User: The target is the carrier domain-containing protein from Actinocorallia.

Target sequence: MSSSESRSAARALIENSVDLAAVVDRLSDDDDLAFGGVDSGEIVRVGLRCEDVLGRPLTGDELAGLTSVRAVADLLEGAR

Starting antibody Fv: VH: EVQLVQSGPELKKPGASVKVSCKASGYDFTKSEINWVRQAPGQGLEWMGWIFVAISKPTYADDFKGRFVFSLDTSVSTAYLQISSLKAEDTAVYYCEREHHRDNWGQGTLVTVSS VL: DIQVTQSPSSLSASVGDRVTITCITSTDVFNLVNWYQQKPGKVPKLLISGANTLRPGVPSRFSGSGSGTDFTLTISSLQPEDVATYYCLQAFRKPYTFGQGTKVEIK

Reply: All structures and binding effects here are computed predictions, not measurements.

User: I number each chain sequentially, with H: for heavy, L: for light and no prefix for the target. Briefly, the first trial: H:H101P + L:T53N + L:A91S + L:F92L and binding?

Reply: They improve it, in the prediction, and this variant becomes the parent. H:His101 grazes Asn16 and Asp19, whereas the proline grazes Asn16 and Arg49, and neighbouring H:His100 gains a backbone hydrogen bond to Arg49. L:Leu92 touches Leu48 more lightly than the phenylalanine, while L:53 and L:91 have no steady contact before or after. Proline may stiffen CDR-H3 usefully, but no single replacement can take the credit.

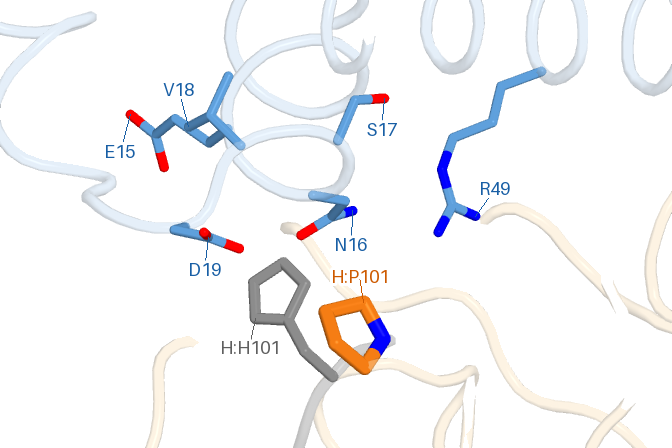
H:H101P near Glu15, Asn16, Asp19 and Arg49, with the old side chain gray, the new one orange and target residues blue. Each close-up shows one of several predicted models, with close polar atoms joined by dashes; the description keeps to bonds found in a majority of the models.

User: Does the binder bind the target better with L:L92Y?

Reply: No, predicted binding is about the same, so the parent stays. The tyrosine in CDR-L3 covers Leu48 more fully than leucine does, but H:Trp50 loses Val53 and L:Lys94 loses a backbone hydrogen bond to Asp52. Gains and losses may cancel.

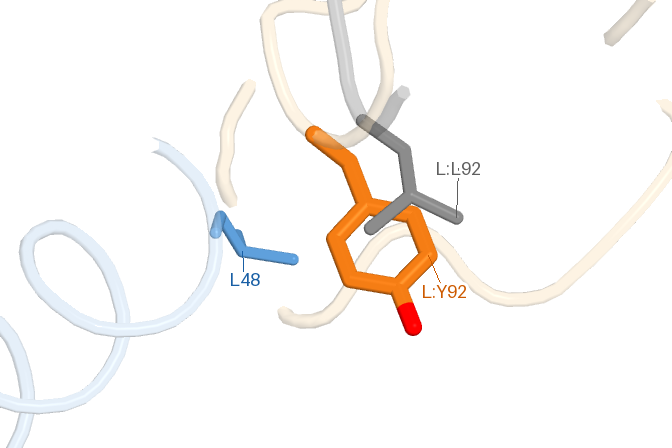
L:L92Y beside Leu48.

User: Verdict on H:K57F?

Reply: Neutral in the model, and not kept. The CDR-H2 lysine hydrogen-bonds to the backbone of Val53; phenylalanine lies against that residue instead. H:Ile55 gains Met1 and Val53, while H:Trp50 loses Val53. Nonpolar contact seems able to stand in for the hydrogen bond.

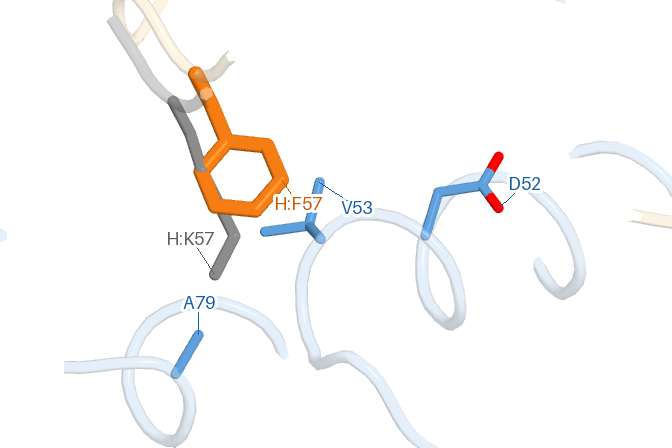
H:K57F with Asp52, Val53 and Ala79.

User: Briefly: H:E99W and binding?

Reply: No predicted effect, so the parent stands. The CDR-H3 glutamate only skims Arg49, whereas tryptophan rests on Asn16 and hydrogen-bonds to its backbone. The pose shifts, bringing L:Phe30 onto Gly41 and Val44 but breaking the salt bridge from H:Lys31 to Glu15. It looks like an even trade.

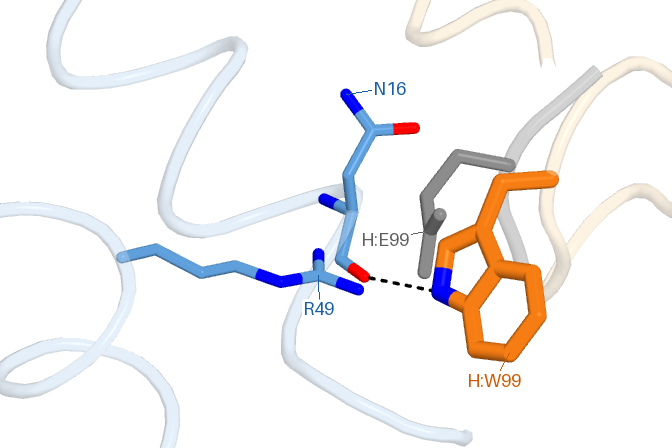
H:E99W with Asn16 and Arg49, the old binder laid onto the new pose.

User: Does it bind better with H:F52Y + L:L32M + L:L92A + L:K94Y?

Reply: No, it is predicted to be far worse, and the parent stays. In the parent, H:Phe52 sits among Ala9, Ala12, Leu13 and Val53, both leucines brush Leu48, and L:Lys94 forms a salt bridge with Asp52. The variant cannot be placed reliably, so its contacts are unknown. A hydroxyl might suit the nonpolar site of H:Phe52 poorly, but any of these replacements could be responsible.

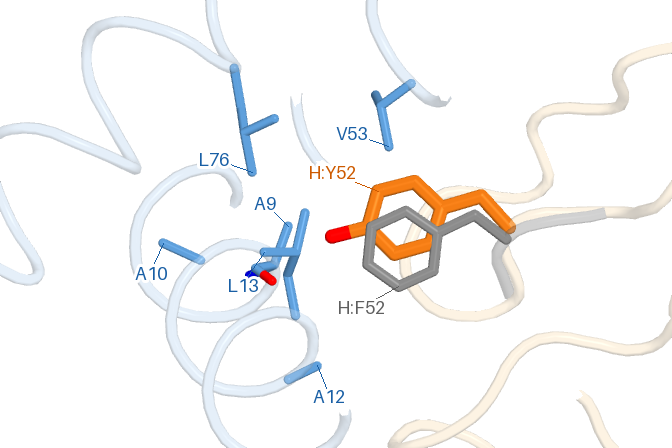
H:F52Y near Ala9, Ala12, Leu13 and Val53, the variant laid onto the earlier design's pose.

User: Verdict on H:K31R?

Reply: Beneficial by prediction, making this the new parent. The CDR-H1 lysine touches Ala12, pairs with Glu15 and makes a backbone hydrogen bond to Asn16. Arginine keeps the Ala12 contact and the salt bridge, and also reaches Arg11. Elsewhere, H:Glu99 settles against Arg49 and H:Arg102 against Ala21, though L:Lys94 loses its salt bridge to Asp52. The longer side chain probably covers more of this helix while retaining the charge.

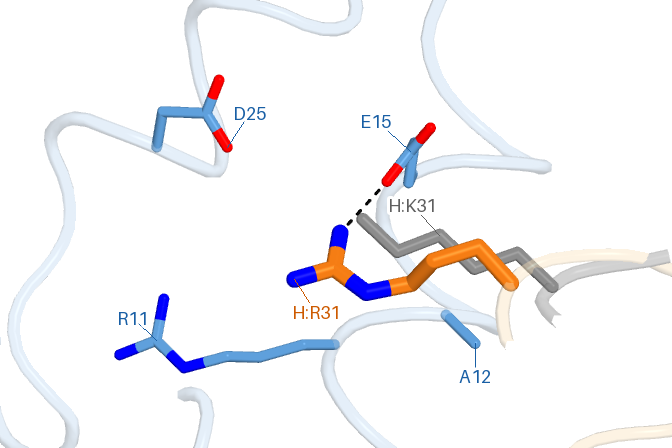
H:K31R with Arg11, Ala12, Glu15 and Asp25.

User: Briefly: H:E99A and binding?

Reply: It impairs predicted binding severely and is dropped. In this parent the glutamate forms a salt bridge with Arg49; alanine merely brushes Asn16, and H:Glu33 loses its hydrogen bond to that residue. Since tryptophan is tolerated in the earlier parent, the position may need a side chain large enough to engage the target, whether or not it is acidic.

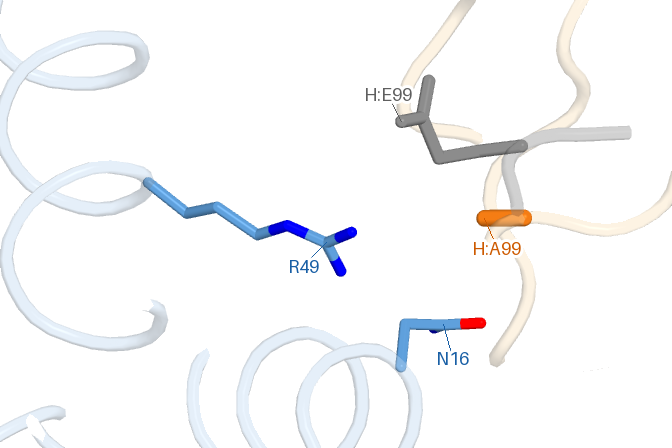
H:E99A with Asn16 and Arg49.

User: Is binding better with H:R31K + H:E33D + H:E99H + L:L92W?

Reply: No, the computed result is far worse, with no dependable pose, so the parent remains. The set undoes the arginine at H:31, enlarges the residue against Leu48 and alters both glutamates that pair with Arg49. Aspartate is shorter and histidine lacks the negative charge, so losing that pairing is plausible, though the replacements cannot be separated.

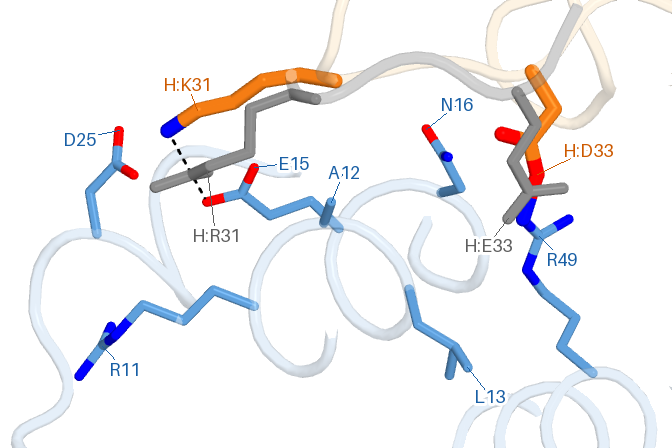
H:R31K + H:E33D near Arg11, Glu15, Asn16 and Arg49.

User: Verdict on H:K57S?

Reply: Detrimental in the model, and not kept. Lysine bonds to the Val53 backbone and now also lies against Arg80, while serine makes only glancing contact with Asp52 and Val53. H:Arg102 also loses Val18 and Ala21. Given the neutral phenylalanine, reach probably matters more here than charge.

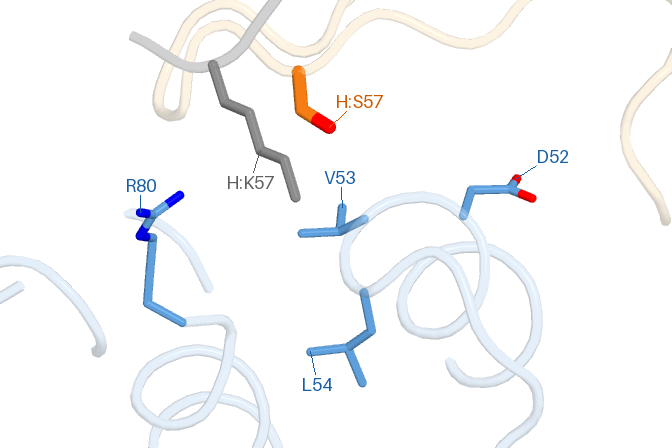
H:K57S with Asp52, Val53 and Arg80.

User: Briefly: H:A54D + H:I55F + H:P101E + H:R102L and binding?

Reply: They impair it, by prediction, so the parent holds. In CDR-H2, aspartate weakens the contact alanine has with Ala9, and phenylalanine meets Ala9, Val53 and Arg80 where isoleucine touches Ala79 and bonds to Arg80. In CDR-H3, H:101 moves from Asn16 to Asp19 and Ala21, and leucine loses the arginine's contacts with Val18 and Ala21. The pose shifts, and H:Glu33 loses its salt bridge to Arg49. Acids beside nonpolar Ala9 and acidic Asp19 may be unwelcome, but neither is tested alone.

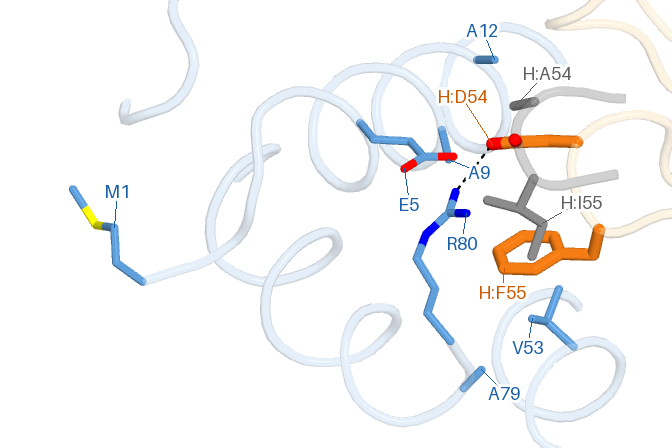
H:I55F + H:A54D near Met1, Ala9, Val53, Ala79 and Arg80.

User: Does the binder do better with H:R31D?

Reply: No, predicted binding is far worse, and the arginine stays. Aspartate gives up the Glu15 salt bridge and the Arg11 contact, only grazing Ala12 and Asn16. The pose shifts, and H:Trp50 comes away from Asp52 and Val53. A short acid is probably repelled by Glu15, which both lysine and arginine can pair with.

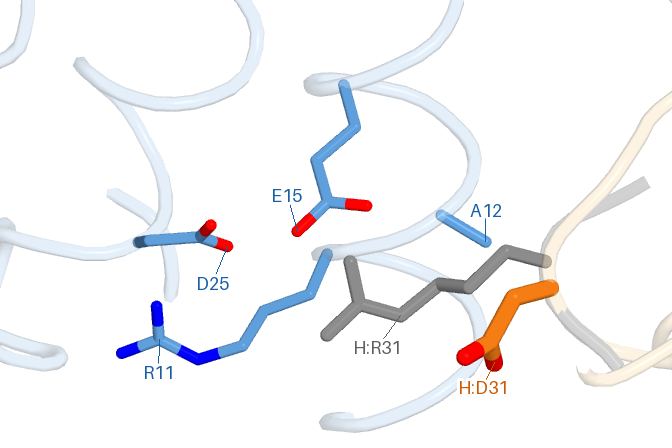
H:R31D with Arg11, Ala12, Glu15 and Asp25.

User: Verdict on L:K94S?

Reply: Strongly beneficial in the prediction; this becomes the parent. The CDR-L3 lysine contacts Asp52 but holds its positive charge close to Arg49. Serine hydrogen-bonds to Asp52 without that conflict. H:Trp50 gains contact with Arg49 and a hydrogen bond to Asp52, and H:Thr59 also reaches Asp52, although some contacts with Ala12 and Asn16 go. The small, neutral side chain likely relieves repulsion and makes room for its neighbours.

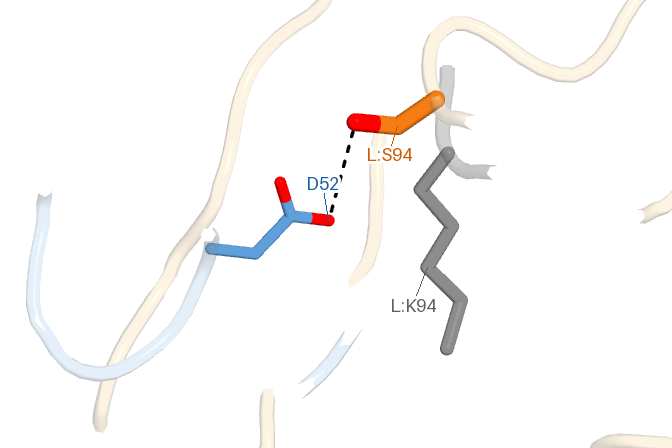
L:K94S with Asp52, the old binder laid onto the new pose.

User: Briefly: H:F52I and binding?

Reply: A large predicted impairment, so the parent is unchanged. Phenylalanine spans Ala9, Leu13, Val53 and Leu76, whereas isoleucine just reaches Val53. H:Trp50 also loses Val53 and its hydrogen bond to Asp52. Being hydrophobic is apparently not enough: this site seems to need the ring's size and shape.

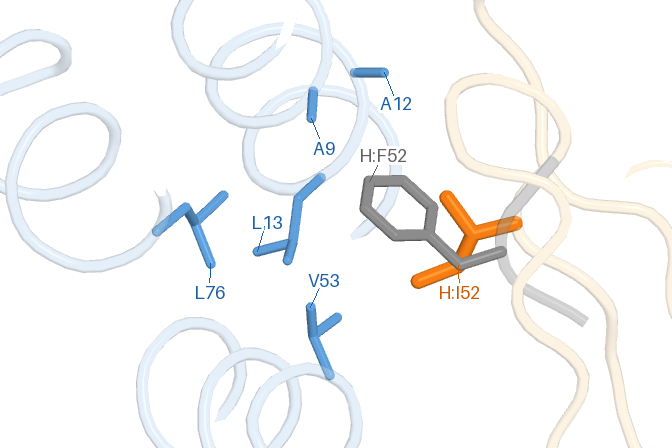
H:F52I among Ala9, Ala12, Leu13, Val53 and Leu76.

User: Is the target bound better with H:R102H?

Reply: No, about the same in the model, and the arginine is retained. In this parent it forms a salt bridge with Glu15, while histidine only brushes Asn16; L:Leu92 gains Arg45. The bridge may be dispensable because H:Arg31 already pairs with Glu15.

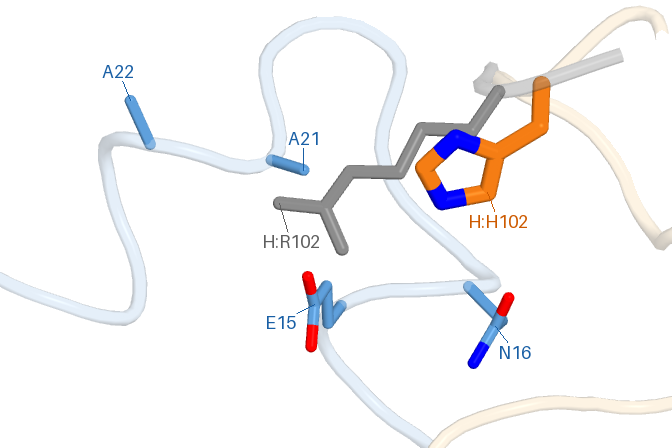
H:R102H with Glu15, Asn16 and Ala21.

User: Verdict on L:L32E + L:S91I + L:L92F + L:S94Y?

Reply: Strongly detrimental by prediction, so the parent stays. Glutamate at L:32 gains a salt bridge to Arg45 but loses the leucine's contact with Gly41. Isoleucine at L:91 loses a backbone hydrogen bond to Arg45, and phenylalanine at L:92 keeps Leu48 but not Val44. Tyrosine at L:94 presses against Arg49 and Asp52 in place of serine's hydrogen bond, while H:Glu33 and H:Trp50 lose their respective bonds to those residues. Crowding there is plausible, though no one replacement can be blamed.

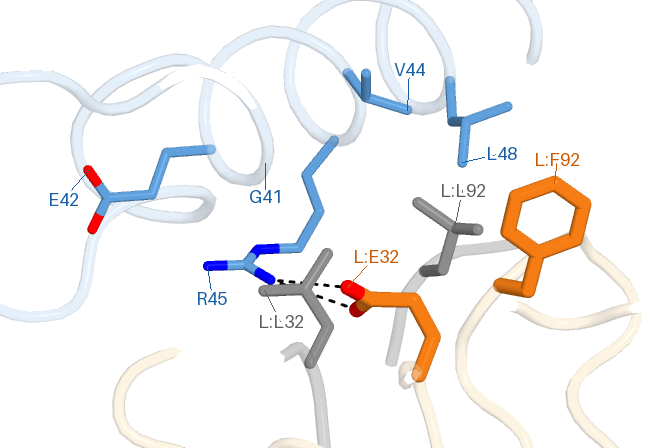
L:L92F + L:L32E with Gly41, Val44, Arg45 and Leu48.

User: Which design is best overall?

Reply: The one carrying H:K31R + H:H101P + L:T53N + L:A91S + L:F92L + L:K94S, which is predicted to bind far better than the start, with a confidently modelled interface.

Final sequence: VH: EVQLVQSGPELKKPGASVKVSCKASGYDFTRSEINWVRQAPGQGLEWMGWIFVAISKPTYADDFKGRFVFSLDTSVSTAYLQISSLKAEDTAVYYCEREHPRDNWGQGTLVTVSS VL: DIQVTQSPSSLSASVGDRVTITCITSTDVFNLVNWYQQKPGKVPKLLISGANNLRPGVPSRFSGSGSGTDFTLTISSLQPEDVATYYCLQSLRSPYTFGQGTKVEIK

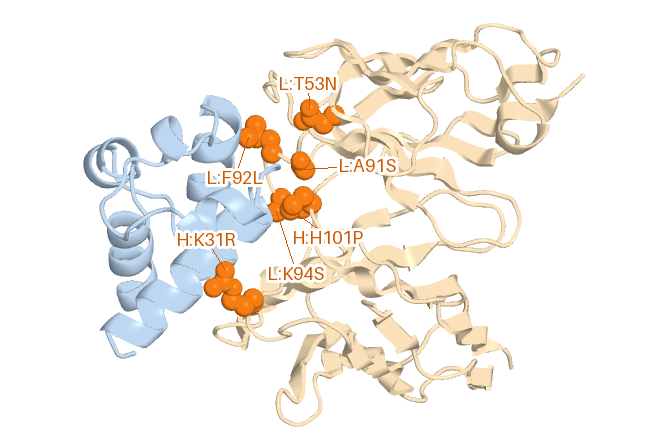
The whole final complex, with the target pale blue, the binder pale orange and side chains that differ from the start as orange spheres.

User: What does this target want from a binder?

Reply: The predictions favor phenylalanine at H:52 to fill the nonpolar patch of Ala9, Leu13, Val53 and Leu76, and a long positive side chain at H:31 facing Glu15, preferably arginine. Around Arg49 and Asp52 they favor small, neutral serine at L:94, alongside H:Trp50 and H:Glu33. H:99 and H:57 appear to need enough length to reach the target: H:Glu99 ends up touching Asn16 and pairing with Arg45, and H:Lys57 bonds to the backbone of Asp52 and Val53. The final model also has L:Ser49, L:Asn53 and L:Arg55 engaging Asp19, though none is tested alone. L:92 tolerates leucine or tyrosine, and H:102 arginine or histidine.

The predictions argue against an acid at H:31, lysine at L:94, and smaller side chains at H:52, H:57 or H:99. Tyrosine at L:94 is also suspect, but appears only in combinations.